Edits to an antibody against an AsnC/Lrp ligand binding domain

The target was the transcription regulator AsnC/Lrp ligand binding domain-containing protein from Bacillales, possibly a single domain of it.

Target sequence: MYNLQAMDESGTIEGYTVKINRAKAGYKLLAFVLVVIDRTEQIPAFRAFVSDCAEVLECHHLAGEYDYLLKVLVEDTGELEKFLSHTLKSVPGVIRSNTMISLSSLKEKWNR

Starting Fv, with the heavy (HC) and light (LC) chains each numbered sequentially: VH: DVQLVESGGGLVQPGGSRKLSCAASGFTVIWSRVHWVRQAPEKGLEWVAYIKGAEDMKYYADTVKGRFTISRDNPKNTLFLQMTSLRSEDTAMYYCARDGKIFFSTNKFLDVWGAGTTVTVSS VL: DIQLTQSPASLAVSLGQRVTISCRASESLFMFNENMLQWYQQKPGQPPKLLIYAASKLASGVPARFSGSGSGTDFSLNIHPVEEDDIAMYFCQQDFSRPPTFGGGTKLEIK

Predicted structure:
Amino acid sequence: MYNLQAMDESGTIEGYTVKINRAKAGYKLLAFVLVVIDRTEQIPAFRAFVSDCAEVLECHHLAGEYDYLLKVLVEDTGELEKFLSHTLKSVPGVIRSNTMISLSSLKEKWNR
Amino acid sequence: DVQLVESGGGLVQPGGSRKLSCAASGFTVIWSRVHWVRQAPEKGLEWVAYIKGAEDMKYYADTVKGRFTISRDNPKNTLFLQMTSLRSEDTAMYYCARDGKIFFSTNKFLDVWGAGTTVTVSS
Amino acid sequence: DIQLTQSPASLAVSLGQRVTISCRASESLFMFNENMLQWYQQKPGQPPKLLIYAASKLASGVPARFSGSGSGTDFSLNIHPVEEDDIAMYFCQQDFSRPPTFGGGTKLEIK
């Protein structure tokens, strides 16, 4: 049994496969980051960032409280912290973010 | 178009130093994970180092740790590999390469490679 | 470090034949509902080029005669039918854990 409290501080606990994510090197983290962009004129810079940023695998434009959902893959919790604290904050117009860490993928629609 | 161009290779004596450059175009190196990968004559590919993130997070293969330093000049959109204390085992073609990504996948892969630059360590 | 063992180290086949190249990982590469295993082709004098990602998914622009299979620790690259243009080295690669590692490579020649 593992203590999930430290990981939960970064977002919503999603899964039950923490043992699978114990691969020795890296303990890769998959995170979903909701983002609010301040002004419309800042969207082109944000889209360029998303296009180039290696940590960002997907970006979805949302309707609702947040403007974008990012699917982010990092090698460990330290890299996630640096992504949230420096990389994302350096993008002009990002005024708010909310992060949820995926602990596992329980169901996906496409056939494996 | 996305392109990576290496330079700075050549002949060097054991114990010597050499700095390789990788000029990037069509993308911004500050956001990307960019690697050095080498291939000794008649051998396979060996990962050497990568740098990523705005914080310049750097990682090295054990075989080069303490001797090689990866760095970036973000205004020039250029990656470097500073090599010191060179050994004959460091003789190889050195490639720089960038991560690609695919929608609906968690896989990363080396999607853009330069043509490489050769370092020969010989007396 | 995850070790990738490729076999065979080299092979020569006739045009039109089927080739199977295997890659065995020292531990499972399965995470997030995917296998984190790639295949690259390296033609003489050229840098490597991606063929297959996620063990079985064909990269853009790669002919359908290439295919990948396997899961966990055992993976295969298949080429059928083999063409002259397929003379190359083939490498598997994992990005399941740091550091990323490559298999030793397989040299394909045409008889």

All structures and changes in binding described here were predicted by computer, and none was measured.

Variant 1. HC M57F in CDR-H2, paired with HC T106Q in CDR-H3, underperformed the starting design in silico. One edit replaced a flexible side chain with an aromatic ring, and the other lengthened a polar one. Neither design could be placed reliably on the target, so contacts could not explain the difference. The starting design remained the running best.

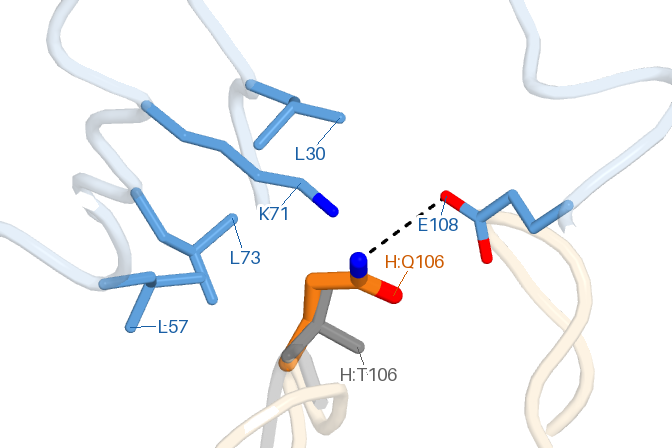
HC T106Q with target L30, L57, K71, L73 and E108, showing the old side chain in gray, the new one in orange and target residues in blue. In every panel, a dashed line is a polar contact in that particular model; the text goes by what most predictions agree on, which may be fewer bonds.

Variant 2. With HC S32A in CDR-H1, the modelled interface improved. The Fv now had a credible placement, in which HC A32 grazed target D52 and A54. Removing the serine hydroxyl may have helped the loop settle, although such light contact explained little by itself. This variant became the running best.

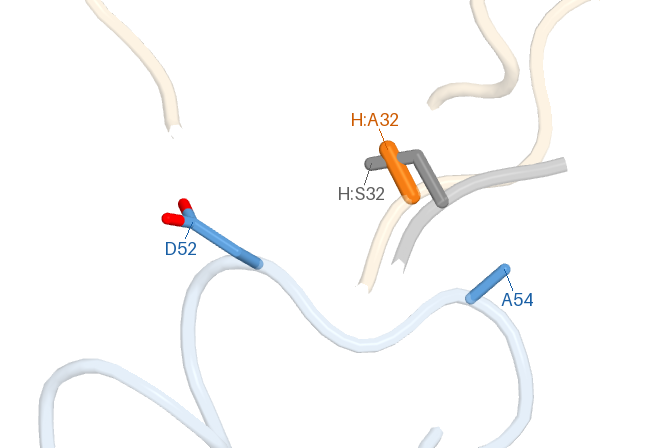
HC S32A with target D52 and A54.

Variant 3. Combining HC W31V in CDR-H1 with HC S105M in CDR-H3 was predicted to impair binding severely. HC W31 had packed against target F49, D52 and C53 and formed a backbone-to-backbone hydrogen bond with target A54, while HC S105 had only brushed target L57. The variant had no dependable placement. Valine covers far less surface than tryptophan, a plausible cause, but the methionine could also have contributed. Both edits were dropped.

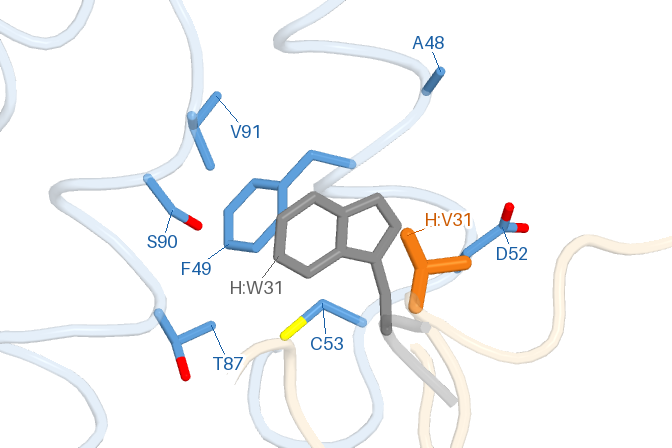
HC W31V, laid onto the earlier design's pose, with target A48, F49, D52, C53, T87, S90 and V91.

Variant 4. The predicted effect of LC M31E in CDR-L1 was strongly negative. The methionine had rested against target Y27 and K28, and with glutamate the position of the Fv became uncertain. A nearby lysine can make an acid look attractive, but tyrosine rings and lysine stems also offer nonpolar surface, which methionine probably suited better. The running best was unchanged.

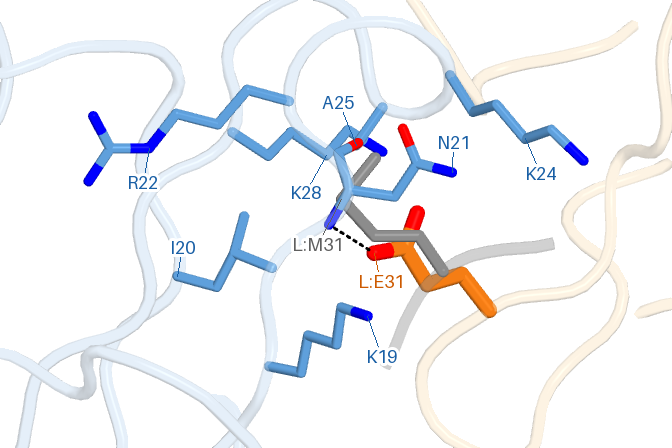
LC M31E with target K19, I20, N21, R22, K24, A25 and K28.

Variant 5. HC G53F in CDR-H2 and HC K108L in CDR-H3 together outperformed the running best in silico by a wide margin. The glycine had made no lasting contact, whereas the phenylalanine packed against target C53, E55, V74, K82, F83 and T87, with a backbone hydrogen bond to T87. At HC 108, leucine packed against target A54, replacing the lysine's hydrogen bond to that residue's backbone and its contact with target L57. Elsewhere, HC A54 and D56 engaged target K82, the latter through a salt bridge, and HC K101 reached target A54. The losses included the HC W31 backbone bond and a salt bridge from HC R33 to target E75. Added hydrophobic burial probably outweighed them, though the edits' shares could not be separated. Both were carried forward.

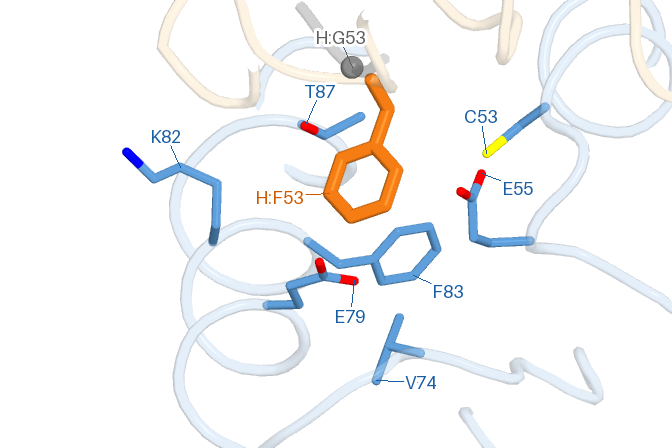
HC G53F with target C53, E55, V74, E79, K82, F83 and T87.

Variant 6. The modelled interface deteriorated with HC F53Y and HC K58I, both in CDR-H2. Tyrosine packed only against target H86 and T87, giving up most of the phenylalanine's contacts, and the salt bridge from HC D56 to target K82 disappeared. HC 58 had no stable contact as either residue. The extra hydroxyl may have fitted poorly in the phenylalanine's site, though an indirect effect of the isoleucine remained possible. Neither edit was kept.

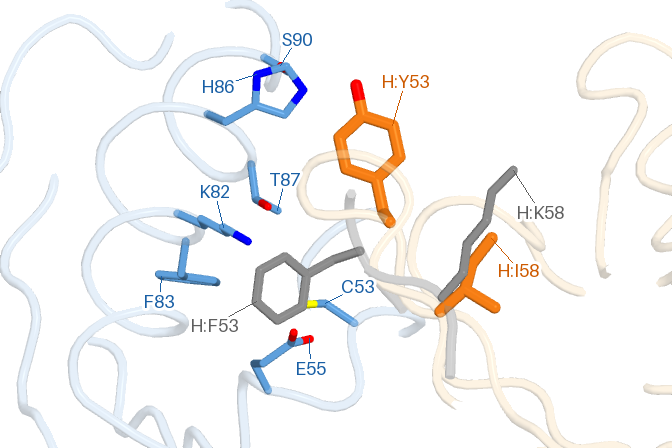
HC F53Y and HC K58I with target C53, E55, K82, F83, H86, T87 and S90.

Variant 7. HC R33K in CDR-H1 with HC L108N in CDR-H3 was predicted to be highly damaging. Both arginine and lysine at HC 33 touched the target only lightly. Asparagine at HC 108 lost the leucine's packing against target A54 and merely skimmed target L73, while HC F53 lost contact with target C53 and V74. A polar amide beside these nonpolar residues was a likely liability, although it was not tested alone. The running best stayed in place.

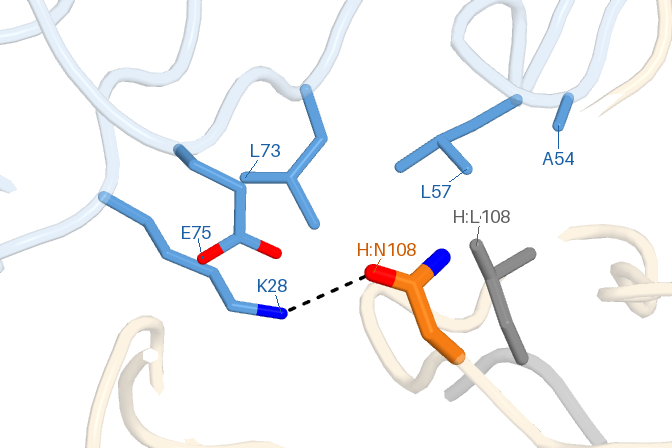
HC L108N with target K28, A54, L57, L73 and E75.

Variant 8. LC M31G underperformed in silico and was discarded. Without a side chain, this CDR-L1 position no longer held on to target Y27 and K28. LC R98 also switched its salt bridge from target E79 to E75, and HC F53 lost contact with target C53. Since glycine adds no charge, the result suggested that the methionine's packing was valuable in itself.

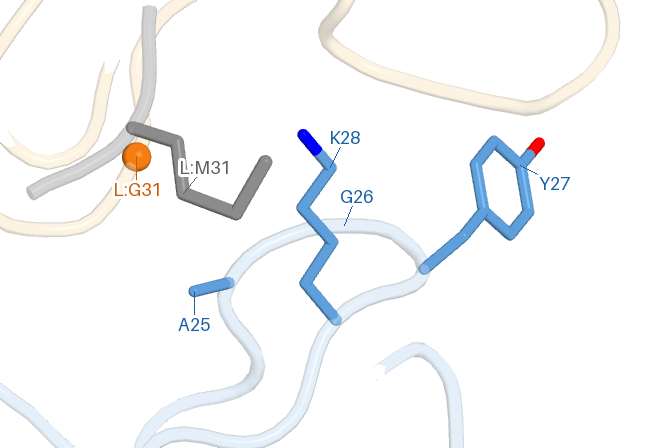
LC M31G with target A25, G26, Y27 and K28.

Variant 9. For HC F103P in CDR-H3 together with LC M31D, the predicted effect was sharply negative. HC F103 had lain against target E58 and H60, and LC M31 against target Y27 and K28, but neither replacement kept a stable contact. The Fv shifted, and HC F53 came away from target C53, V74 and T87. New contacts, including a salt bridge from HC R33 to target E55, did not compensate. Removing two packing side chains at once probably unsettled the complex, and proline may also have distorted its loop. The pair was not retained.

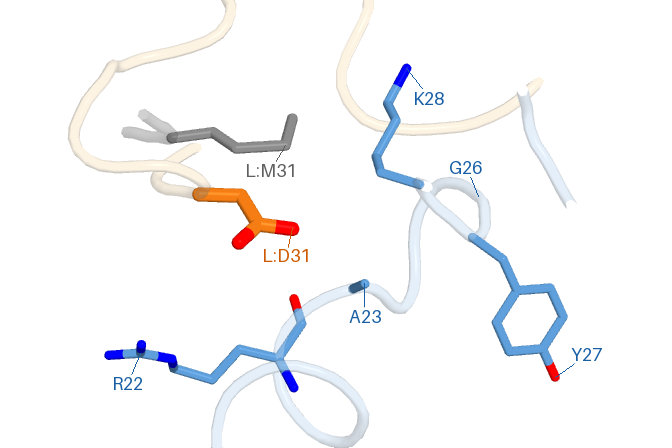
LC M31D with target R22, A23, G26, Y27 and K28.

Variant 10. HC F104G in CDR-H3 was predicted to be advantageous. The phenylalanine had made only glancing contact with target E58, whereas the glycine backbone formed a hydrogen bond to it. Shedding a little-used ring and gaining flexibility may have let the loop approach more favorably. This became the running best.

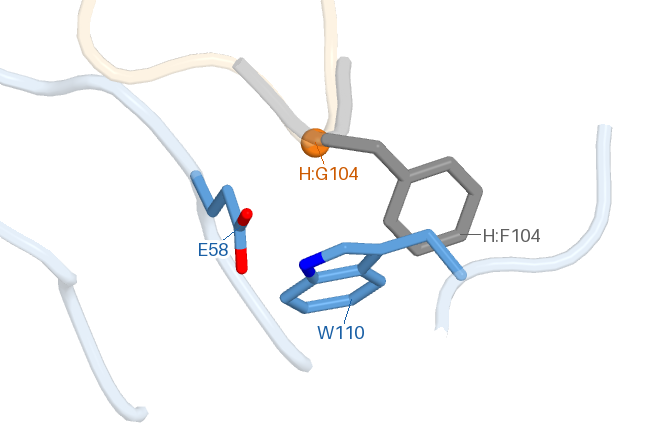
HC F104G with target E58 and W110.

Variant 11. When LC M31E was tried on this newer background, the modelled interface deteriorated markedly. Glutamate only brushed target G26, Y27 and K28, with no salt bridge to the lysine. HC F53 lost its packing against target C53 and V74 and its backbone bond to target T87, despite new salt bridges from HC R33 and LC R98. As with glycine and aspartate, the methionine's packing was missing, and its loss appeared to disturb the heavy chain as well. Methionine was kept.

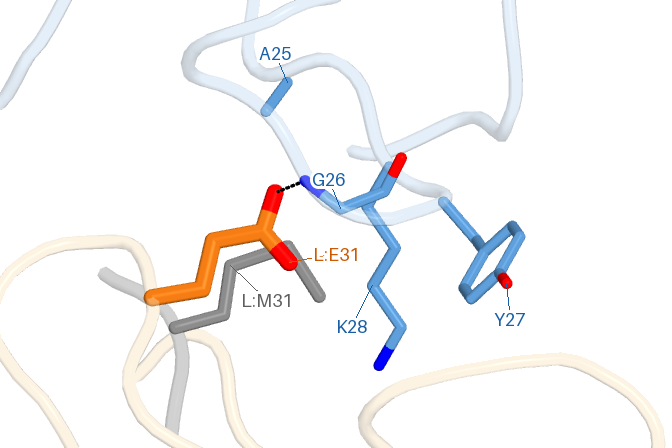
LC M31E with target A25, G26, Y27 and K28.

Variant 12. HC F53S was predicted to impair binding. Serine hydrogen-bonded to target E55 and T87, but of the ring's broad packing only the contact with T87 survived. HC A54 and D56 also lost their packing and salt bridge, respectively, with target K82. Although further hydrogen bonds formed elsewhere, they apparently could not replace a well-seated hydrophobic ring. This edit isolated the value of HC F53, which stayed in the running best.

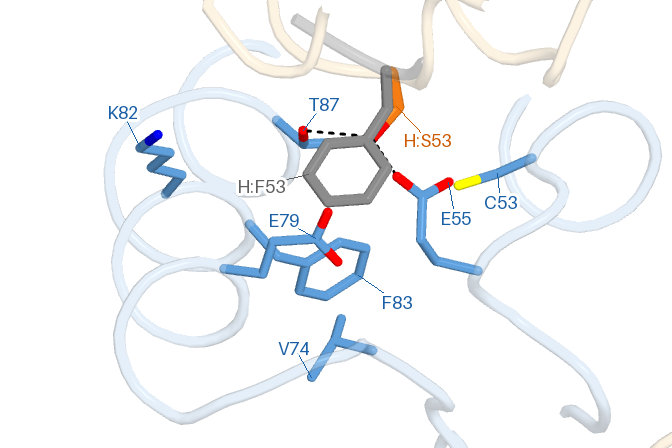
HC F53S with target C53, E55, V74, E79, K82, F83 and T87.

Variant 13. LC F96M in CDR-L3 was predicted to be tolerated, with essentially no change. Both side chains just grazed target G26 and K28, so exchanging one hydrophobic residue for another probably altered little. The edit was not carried forward.

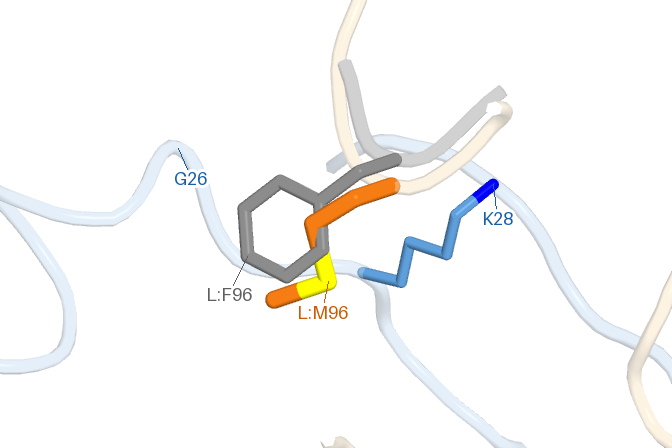
LC F96M with target G26 and K28.

Variant 14. HC R33T in CDR-H1 combined with HC D99L in CDR-H3 was predicted to improve binding. Arginine had been loosely in touch with target A54, E55 and E75, whereas threonine formed a hydrogen bond to E55. Leucine packed against target A54, which the aspartate had scarcely reached. HC K101 and L108 gained packing against target L57, and LC R98 formed a salt bridge with target D76, while HC W31 lost contact with target C53 and HC G104 lost its hydrogen bond. Replacing loosely engaged charges with better-fitting neutral groups may explain the gain, though neither edit was tested alone. Both were kept.

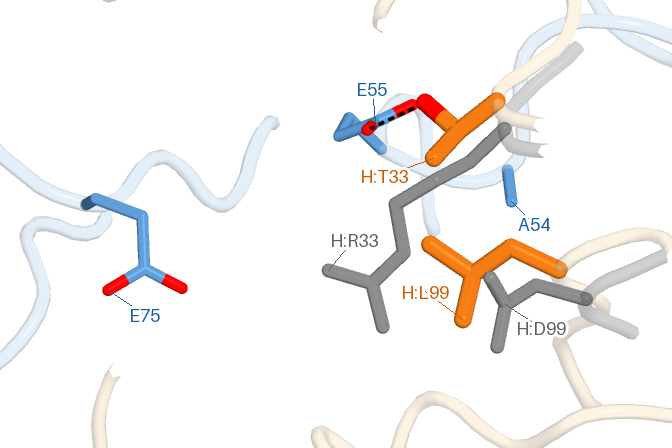
HC R33T and HC D99L with target A54, E55 and E75.

Variant 14 was the best design overall, carrying HC S32A, R33T, G53F, D99L, F104G and K108L with an unchanged LC. It greatly outperformed the starting design in silico, and its interface was predicted with confidence.

Final sequence: VH: DVQLVESGGGLVQPGGSRKLSCAASGFTVIWATVHWVRQAPEKGLEWVAYIKFAEDMKYYADTVKGRFTISRDNPKNTLFLQMTSLRSEDTAMYYCARLGKIFGSTNLFLDVWGAGTTVTVSS VL: DIQLTQSPASLAVSLGQRVTISCRASESLFMFNENMLQWYQQKPGQPPKLLIYAASKLASGVPARFSGSGSGTDFSLNIHPVEEDDIAMYFCQQDFSRPPTFGGGTKLEIK

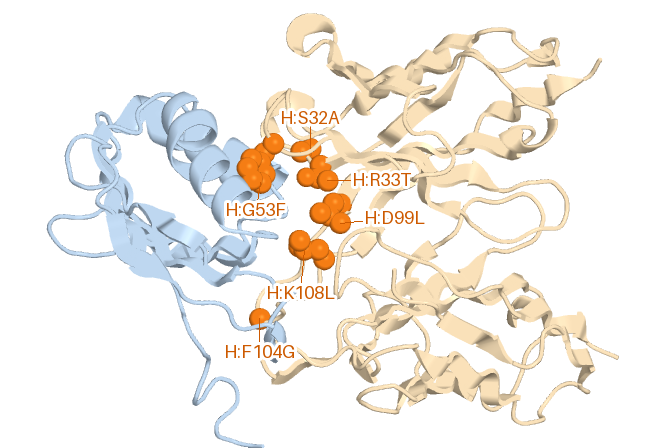
The whole final complex, with the target in pale blue, the binder in pale orange and side chains that differ from the start as orange spheres.

For this target, the predictions favored well-seated hydrophobic side chains. The clearest cases were phenylalanine at HC 53, among target C53, V74, F83 and T87, and methionine at LC 31, against target Y27 and K28. Leucines at HC 99 and 108 covered target A54, HC W31 lay against target A48, F49 and V91, and HC F103 met target E58 and H60, though evidence for these came only from paired edits. Small residues were preferred at HC 32 and 104.

The favored polar contacts largely matched the target's charges: HC T33 with target E55, HC K52 with target E55 and E79, LC R98 with target D76 and E79, and HC D56 with target K82. Most of these were seen in the model without being tested individually. The predictions argued against acids or glycine at LC 31 and serine at HC 53, and less directly against tyrosine at HC 53, asparagine at HC 108, valine at HC 31 and proline at HC 103. In particular, they disfavored giving up broad packing for extra hydrogen bonds or a charge that only looked complementary.